The site on this Burkholderiales protein, a co-chaperone DjlA N-terminal domain-containing protein, poses a mixed chemical problem. A helix carries acidic and nonpolar side chains side by side, and a neighboring loop exposes polar backbone, so an antibody Fv must cover greasy surface without leaving charges or polar groups unpaired.

Target: MRSYPANSPQAAARIVALTVVADGDIGDAETQWLDRLAVHEQLGLARHELHALLDIFCEDLLSSGQLKWADACPVDERTLAELMGEIQDPALRRKLLRLCVELAEVDARVDEGESIVLVAAVEHWGLHHEMFRPSSRN

Starting Fv: VH: EVQLVQSGAEVKKPGASVKVSCKASGYTLTDYRMHWVRQAPGQGLEWIGGIYPGDGETIYRRKFQGRVTMTADTSTSTVYMELSSLRSEDTAVYYCARSRRLQFDYWGQGTLVTVSS VL: DVQVTQSPSSLSASVGDRVTITCRSSQSPTQLNGIDFFSWYLHKPGKAPQLLIYEASKRASGVPDRFSGSGSGTDFTLTISSLQPEDFATYYCMQYNNNESTFGQGTKVEIK

Backbone model:
Amino acid sequence: MRSYPANSPQAAARIVALTVVADGDIGDAETQWLDRLAVHEQLGLARHELHALLDIFCEDLLSSGQLKWADACPVDERTLAELMGEIQDPALRRKLLRLCVELAEVDARVDEGESIVLVAAVEHWGLHHEMFRPSSRN
Amino acid sequence: EVQLVQSGAEVKKPGASVKVSCKASGYTLTDYRMHWVRQAPGQGLEWIGGIYPGDGETIYRRKFQGRVTMTADTSTSTVYMELSSLRSEDTAVYYCARSRRLQFDYWGQGTLVTVSS
Amino acid sequence: DVQVTQSPSSLSASVGDRVTITCRSSQSPTQLNGIDFFSWYLHKPGKAPQLLIYEASKRASGVPDRFSGSGSGTDFTLTISSLQPEDFATYYCMQYNNNESTFGQGTKVEIK
């Protein structure tokens, strides 16, 4: 799996991309949600840079043989640990978790309790998504 | 506005090498993978391999492994394909193509490589 | 190795005809969440190939709606609902599987 510098916008974008991929489809609808939420601005990226990172990530998953949608997780445990481990800054971890919760809530196809990234945040970052639920008025 | 412009036609002898260039404009080269596809006279399209210009990672079709080298120069927005130990059956039009999600959305104009004694 | 066979290898049709081209492969294309990485290209002599259909059924930008793609598993179909004079070309399908892209052998469409 390709690597990026720790805490870089590129590493952060892949955590968001994993949320989008894991909920089923990196299609035009999901891309429009990313644009509507201005995710690129929140990560310090140009809009086209975020879209390119999503596309390259999808190709990396397809090329690496990681994508086995018959399995519960689209990436193996080592790859998931590597992706999560590229985010080390506590403030960035909290920011990304909030973004992933928000994305899961706008996509009716994703149950927050089943989101791979939200589960991984508990295991690798020690952060629980209930601390960031938008219904409690952000 | 995306354009892929390839180098001109080449005539080579058997056993030589050829290096074809593909200059990209209208997008950032490191945003997408670039692939090479050829068409020999009277034949269909044949995928050769691809490169990600961001880090130089390559994948080659097995048949070309050991004879093909792909490189990228991000400072000039140019991708190169070099094919060595040329034979007459390597006579073909060679295309570069940009990949989006492993599907080729923009193509270069093609470069004719002729291998003859 | 994945084998992709197009049918027919050539055909003749009149302007206005419905044209159907099929591809069958020895293995299913790679999927992401049920989306098949399978595409269709148009190629005219002296021109660069042109993407028509991506992800099995989505039309590329600027492609007329008379072109449609369908299929799943190992069988995929390109349909031209009403053939136009500019549709004279060779059509190729392409499948991504096992880190390789594989083209069908092509289907030459000739106008009567």
């Amino acid at each position: 799996m390709r690597s990026y510098p720790a805490n870089s916008p590129q590493a952060a974008a892949r955590i968001v991309a994993l949320t989008v991929v894991a909920d089923g489809d990196i299609g035009d609808a999901e891309t429009q949600w990313l644009d509507r939420l201005a995710v690129h601005e929140q990560l310090g990226l140009a809009r086209h840079e975020l879209h390119a990172l999503l596309d390259i990530f999808c190709e990396d998953l397809l090329s690496s043989g990681q994508l086995k949608w018959a399995d519960a997780c689209p990436v193996d445990e080592r790859t998931l640990a590597e992706l999560m481990g590229e985010i080390q800054d506590p403030a960035l971890r909290r920011k990304l978790l909030r973004l992933c919760v928000e994305l899961a809530e706008v996509d009716a196809r994703v149950d927050e309790g089943e989101s791979i990234v939200l589960v991984a945040a508990v295991e690798h970052w020690g952060l629980h998504h209930e601390m960031f639920r938008p219904s409690s008025r952000n | 506005e995306v354009q892929l412009v390839q180098s001109g036609a080449e005539v080579k002898k058997p056993g030589a090498s050829v290096k074809v260039s593909c200059k990209a404009s209208g997008y950032t080269l490191t945003d997408y993978r670039m692939h090479w596809v050829r068409q020999a006279p009277g034949q269909g399209l044949e995928w050769i391999g691809g490169i990600y210009p961001g880090d130089g990672e390559t994948i080659y079709r097995r048949k070309f492994q050991g004879r093909v080298t792909m490189t990228a120069d991000t400072s000039t927005s140019t991708v190169y394909m070099e094919l060595s130990s040329l034979r007459s059956e390597d006579t073909a039009v060679y295309y570069c193509a940009r990949s989006r999600r492993l599907q080729f959305d923009y193509w270069g104009q093609g470069t004719l490589v002729t291998v003859s004694s | 190795d994945v084998q992709v066979t197009q049918s027919p290898s050539s055909l003749s049709a009149s302007v206005g005809d419905r044209v159907t081209i099929t591809c069958r492969s020895s293995q299913s294309p790679t999927q992401l969440n049920g989306i098949d990485f399978f595409s269709w290209y148009l190629h005219k002599p002296g021109k660069a190939p042109q993407l028509l259909i991506y992800e099995a059924s989505k039309r590329a930008s600027g492609v007329p709606d008379r072109f449609s793609g369908s299929g799943s598993g190992t069988d995929f179909t390109l349909t031209i609902s009403s053939l136009q004079p500019e549709d004279f070309a060779t059509y190729y399908c392409m499948q991504y599987n096992n880190n390789e892209s594989t083209f069908g052998q092509g289907t030459k469409v000739e106008i009567k």

All structures and effects on binding are computed from a model's assessment of the interface, and none is measured. Numbering runs sequentially along each chain. Antibody residues are marked heavy or light, and all others belong to the target. Each variant is compared with the parent sequence, the best design up to that point.

## Variant 1

Heavy R33K + heavy R100K + light T30F + light N33T is predicted to be strongly deleterious. In the parent sequence, heavy R33 forms salt bridges with target E59 and D60, and heavy R100 with target D55. Lysine keeps the charge but offers fewer hydrogen bonds. The variant cannot be placed reliably, and the light mutations may also contribute.

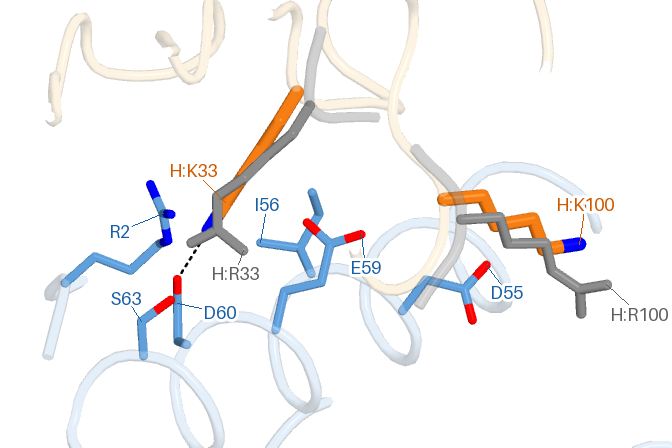
Heavy R33K + heavy R100K near target D55, E59 and D60, with old side chains gray, new ones orange and target residues blue. The close-ups each come from a single predicted structure, whose polar contacts are dashed; a bond that most other predictions lack is treated as absent in the text.

## Variant 2

With heavy Y52R + heavy R101K + heavy L102V + light L32I, predicted affinity is much lower. Heavy R101 normally links the backbone of target I26 to the D55 carboxylate, an arrangement lysine may not reproduce. No dependable complex is available to check this.

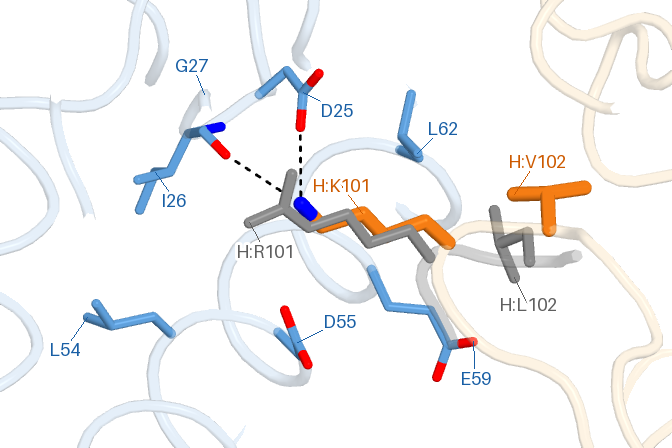
Heavy R101K + heavy L102V near target I26, D55, E59 and L62.

## Variant 3

Heavy Y52H + heavy R101K + light L32F + light F37L also lowers predicted affinity sharply, leaving the binding mode unresolved. It reshapes the light side chains that rest against target I26 and L62. The recurrence of heavy R101K is suggestive but does not isolate its effect.

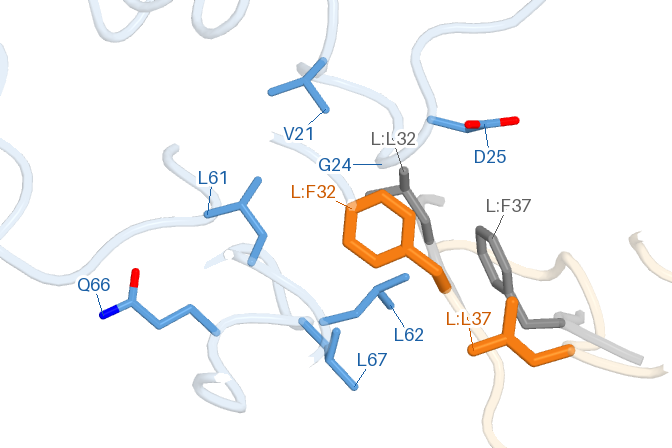
Light L32F + light F37L near target V21, L62 and L67.

## Variant 4

Light F37S alone is predicted to be strongly deleterious. The original ring lies against target L62, and the variant has no convincing placement. A small polar serine presumably leaves a gap that this parent sequence cannot compensate for.

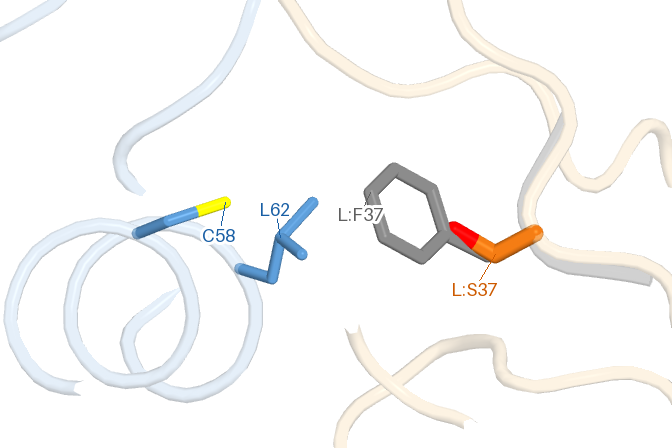
Light F37S overlaid on the parent pose, beside target C58 and L62.

## Variant 5

Heavy Y52F is predicted to be neutral and is not retained. Phenylalanine contacts target R2 and I56 as tyrosine does, suggesting that the hydroxyl adds little. Heavy Y32 and heavy R33 gain contact with target A52 and I56, respectively.

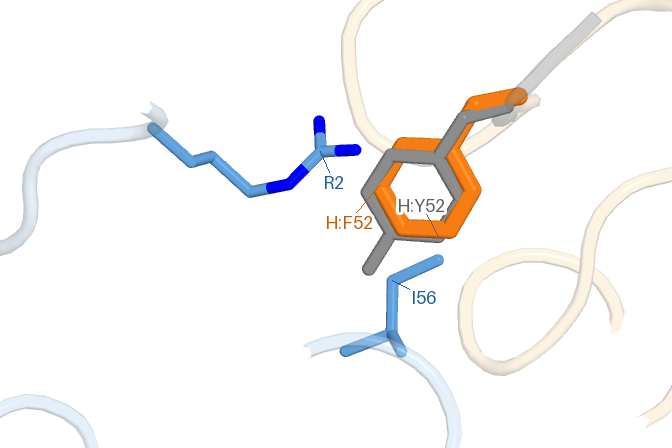
Heavy Y52F beside target R2 and I56.

## Variant 6

For heavy Y52T + heavy S99D + heavy R100H + light Y96H, predicted affinity is far lower. No reliable pose emerges, but charge offers a plausible reason. Heavy S99D puts an acid where serine hydrogen-bonds to target E59, and heavy R100H probably weakens the pairing with target D55.

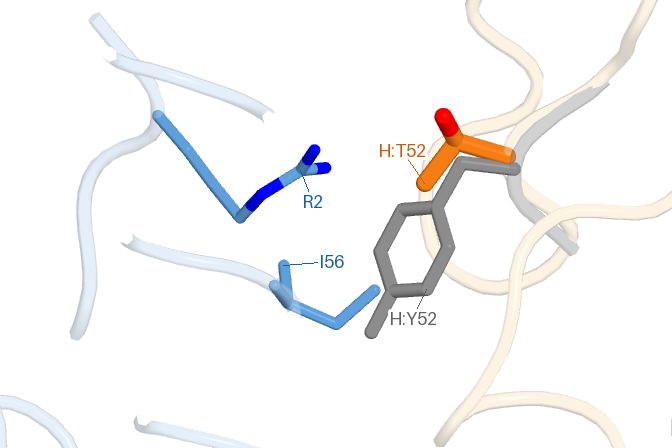
Heavy Y52T overlaid on the parent pose, beside target R2 and I56.

## Variant 7

Light N33G is predicted to be beneficial and enters the parent sequence. Asparagine hydrogen-bonds to target W69 and the backbone of V21 and G24, whereas glycine only grazes G24. These lost contacts do not explain the gain.

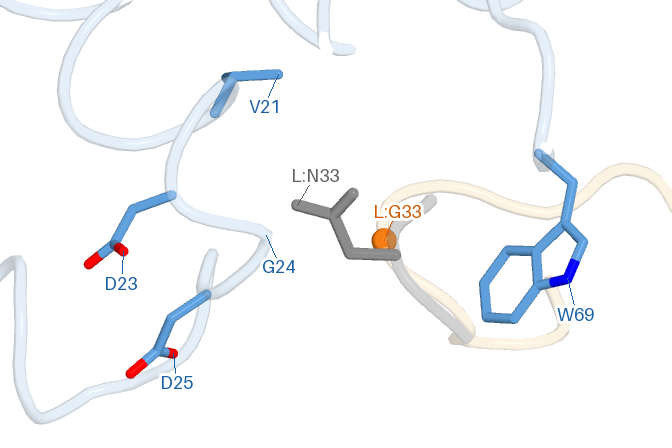
Light N33G near target V21, G24 and W69.

## Variant 8

Heavy L102V leaves predicted affinity essentially unchanged and is not adopted here. Valine keeps the backbone hydrogen bond to target E59 and the contact with L62. It no longer packs against E59, although heavy R33 now does.

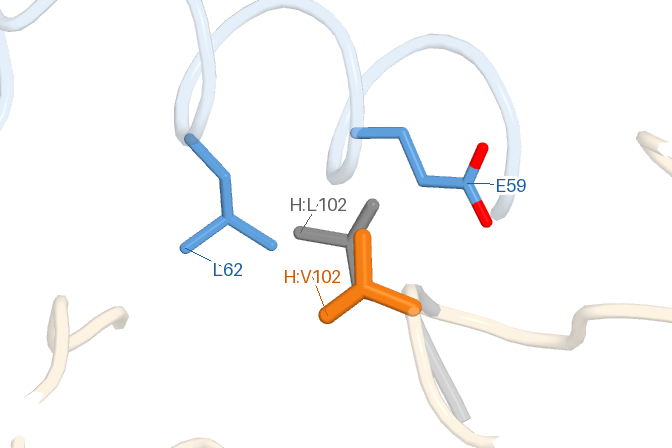
Heavy L102V beside target E59 and L62.

## Variant 9

With light T30A, predicted affinity is higher, and the mutation joins light G33 in the parent sequence. Threonine sits against target L62, which alanine scarcely reaches. The contacts give no evident reason for the improvement.

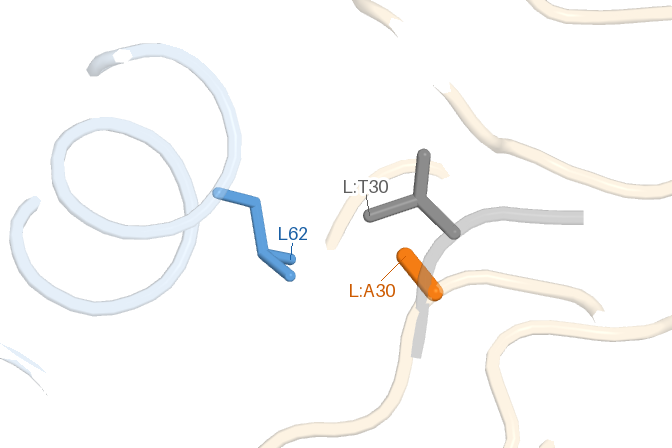
Light T30A beside target L62.

## Variant 10

Heavy R33N + light G33Y + light Y54M + light K58N is predicted to be highly deleterious. The three light positions only skim the target in the parent sequence, whereas heavy R33 pairs with target E59 and D60. Lost charge or crowding by light Y33 could be responsible, but the modelled complex is too uncertain to tell.

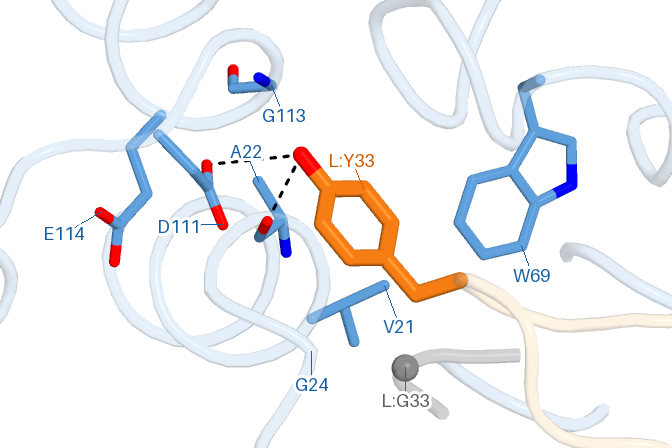
Light G33Y near target V21, G24 and W69.

## Variant 11

Heavy Y52D + heavy L102V + light G33N + light S101Y is predicted to be beneficial, and all four mutations are carried forward. Heavy D52 trades aromatic packing on target R2 and I56 for a salt bridge with R2, while heavy D55 and heavy E57 lose their bridges to that arginine. The backbone of heavy T30 now hydrogen-bonds to target R2, heavy Y32 engages target A52 and D55, and heavy D31 loses its bond to target H48.

Light N33 restores hydrogen bonds to the backbone of target V21 and G24. Heavy V102 keeps the contacts of leucine, and light Y101 has no persistent target contact. The reorganization around target R2 may help, but no single mutation can be credited.

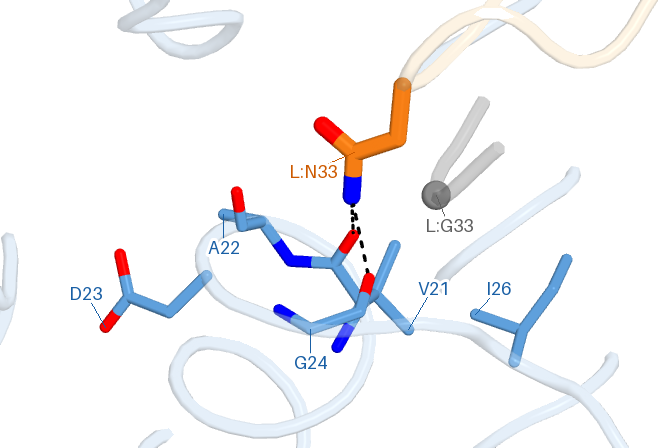
Light G33N near target V21, G24 and I26.

## Variant 12

Heavy R33L + heavy D52I + light F37Y + light N99K gives much lower predicted affinity and no trustworthy structure. Both heavy mutations put hydrocarbon in place of a charged group, which likely leaves target E59, D60 and R2 short of partners. The hydrogen bond from light N99 to the target S63 backbone is also at risk.

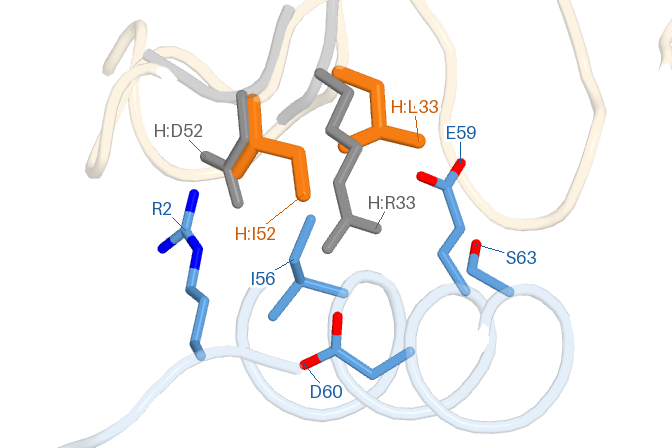
Heavy R33L + heavy D52I overlaid on the parent pose, near target R2, E59 and D60.

## Variant 13

Heavy R100Y + heavy R101I + light N33K + light F37V is predicted to be strongly deleterious. Both heavy positions still touch target D55 but lose their salt bridges to it, and heavy I101 lacks the bond to the I26 backbone. Light K33 bonds to the backbone of target A22 instead of V21 and G24, and light V37 no longer reaches C58. Packing alone appears a poor substitute for the arginines, though the effects are not separable.

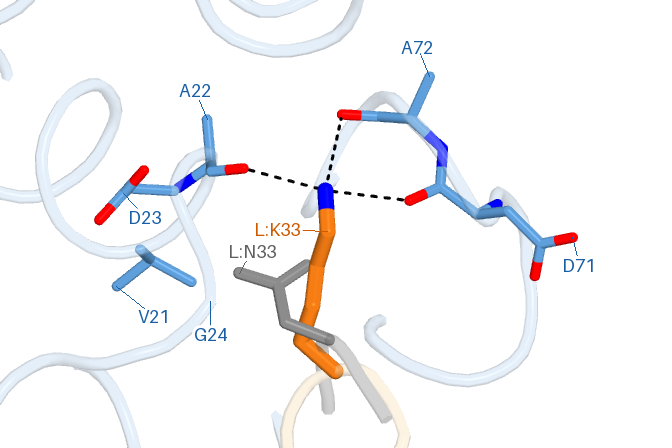
Light N33K near target V21, A22 and G24.

## Variant 14

With heavy G54E + heavy S99E + heavy Q103A + light Y96F, predicted affinity is far lower. The Fv adopts a different pose, with heavy E54 paired to target R47 and light F96 against R36. The hydrogen bonds from heavy S99 to target E59 and from light Y96 to the L62 backbone disappear. Repulsion between heavy E99 and target E59 may drive the shift.

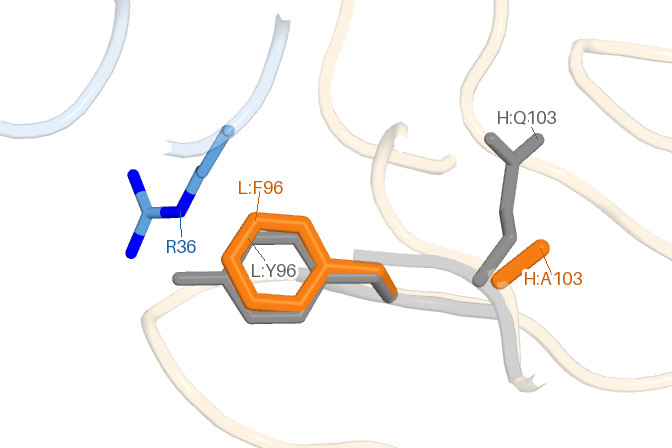
Light Y96F + heavy Q103A with target R36, the old binder overlaid on the new pose.

## Variant 15

Heavy E57L + light A30V + light Q31D + light N33H is predicted to be very deleterious. In the parent sequence, light Q31 hydrogen-bonds to target K68, and light N33 to the V21 and G24 backbone. Aspartate could in principle pair with K68, but without a credible pose the cause remains open.

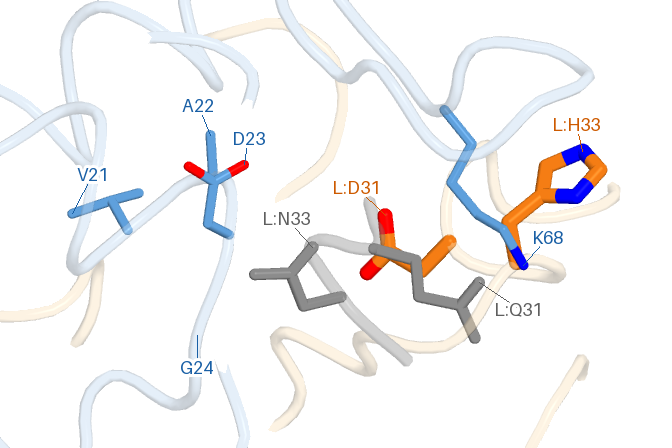
Light N33H + light Q31D overlaid on the parent pose, near target V21, G24 and K68.

## Variant 16

Light F37S, applied to the current parent sequence, is predicted to be neutral and is not retained. Serine gives up the packing on target C58 and only brushes L62, while light L32 moves from target V21 to C58, L61 and L62. This replacement packing may explain the contrast with variant 4.

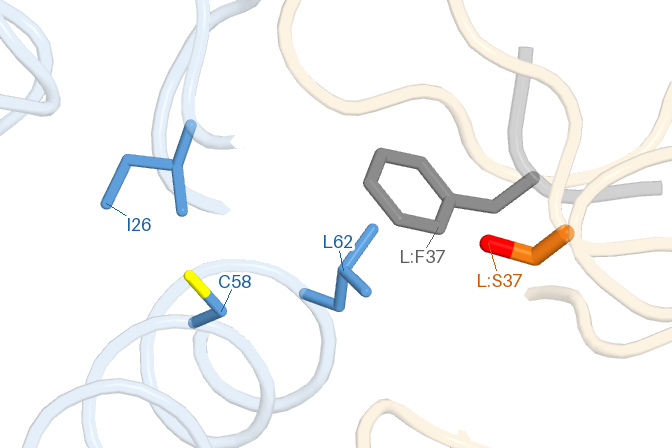
Light F37S near target I26, C58 and L62.

## Variant 17

For heavy S99H + heavy R101N + light L32Y + light I35K, predicted affinity is much lower. The variant removes the arginine that links target I26 and D55, and alters the side chains facing E59, V21 and I26. Any of these changes could matter, as no well-defined complex results.

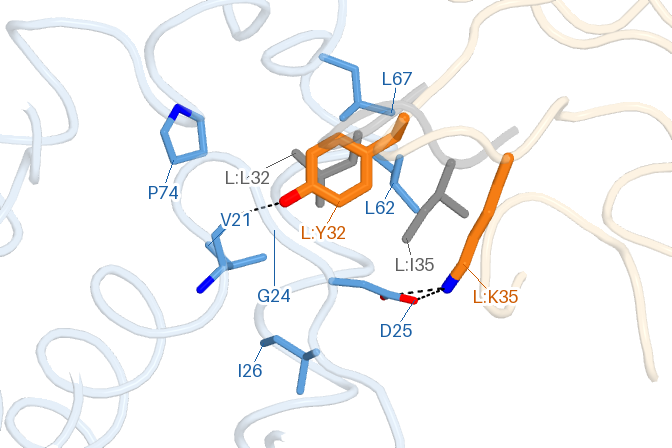
Light L32Y + light I35K near target V21, I26 and P74.

## What the predictions favor

Variant 11 is the best design overall, with far higher predicted affinity than the start and an interface modelled with moderate confidence. Its net changes are heavy Y52D + heavy L102V + light T30A + light S101Y.

Final Fv: VH: EVQLVQSGAEVKKPGASVKVSCKASGYTLTDYRMHWVRQAPGQGLEWIGGIDPGDGETIYRRKFQGRVTMTADTSTSTVYMELSSLRSEDTAVYYCARSRRVQFDYWGQGTLVTVSS VL: DVQVTQSPSSLSASVGDRVTITCRSSQSPAQLNGIDFFSWYLHKPGKAPQLLIYEASKRASGVPDRFSGSGSGTDFTLTISSLQPEDFATYYCMQYNNNEYTFGQGTKVEIK

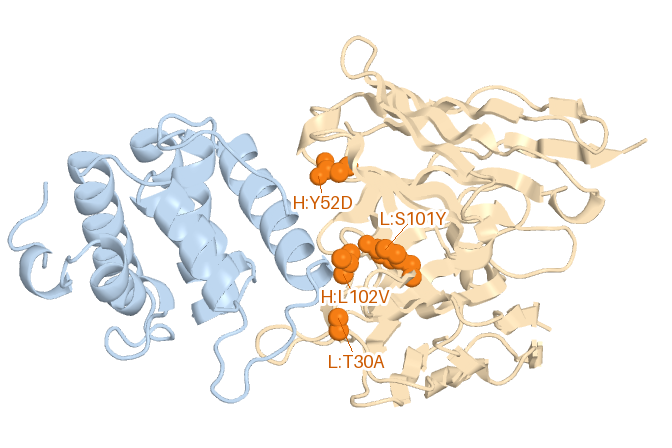
The final complex, with the target pale blue, the binder pale orange and side chains that differ from the start as orange spheres.

The predictions favor arginines at heavy 33, 100 and 101 against target D55, E59 and D60, with a small, neutral hydrogen-bonding residue at heavy 99. Heavy 52 can meet target R2 with tyrosine, phenylalanine or, as in the best design, aspartate. Heavy 102 accepts leucine or valine against target L62.

On the light chain, alanine is preferred to threonine at position 30, and glycine or asparagine suits position 33 beside the target loop. Light Y96 and light N99 supply hydrogen bonds to the backbone of target L62 and S63. Target C58 and L62 appear to need nonpolar cover, from light F37 or, in some backgrounds, light L32.

The changes to avoid, all inferred from combined mutations, are replacement of the three heavy arginines, an acid at heavy 99 and a bulky side chain at light 33.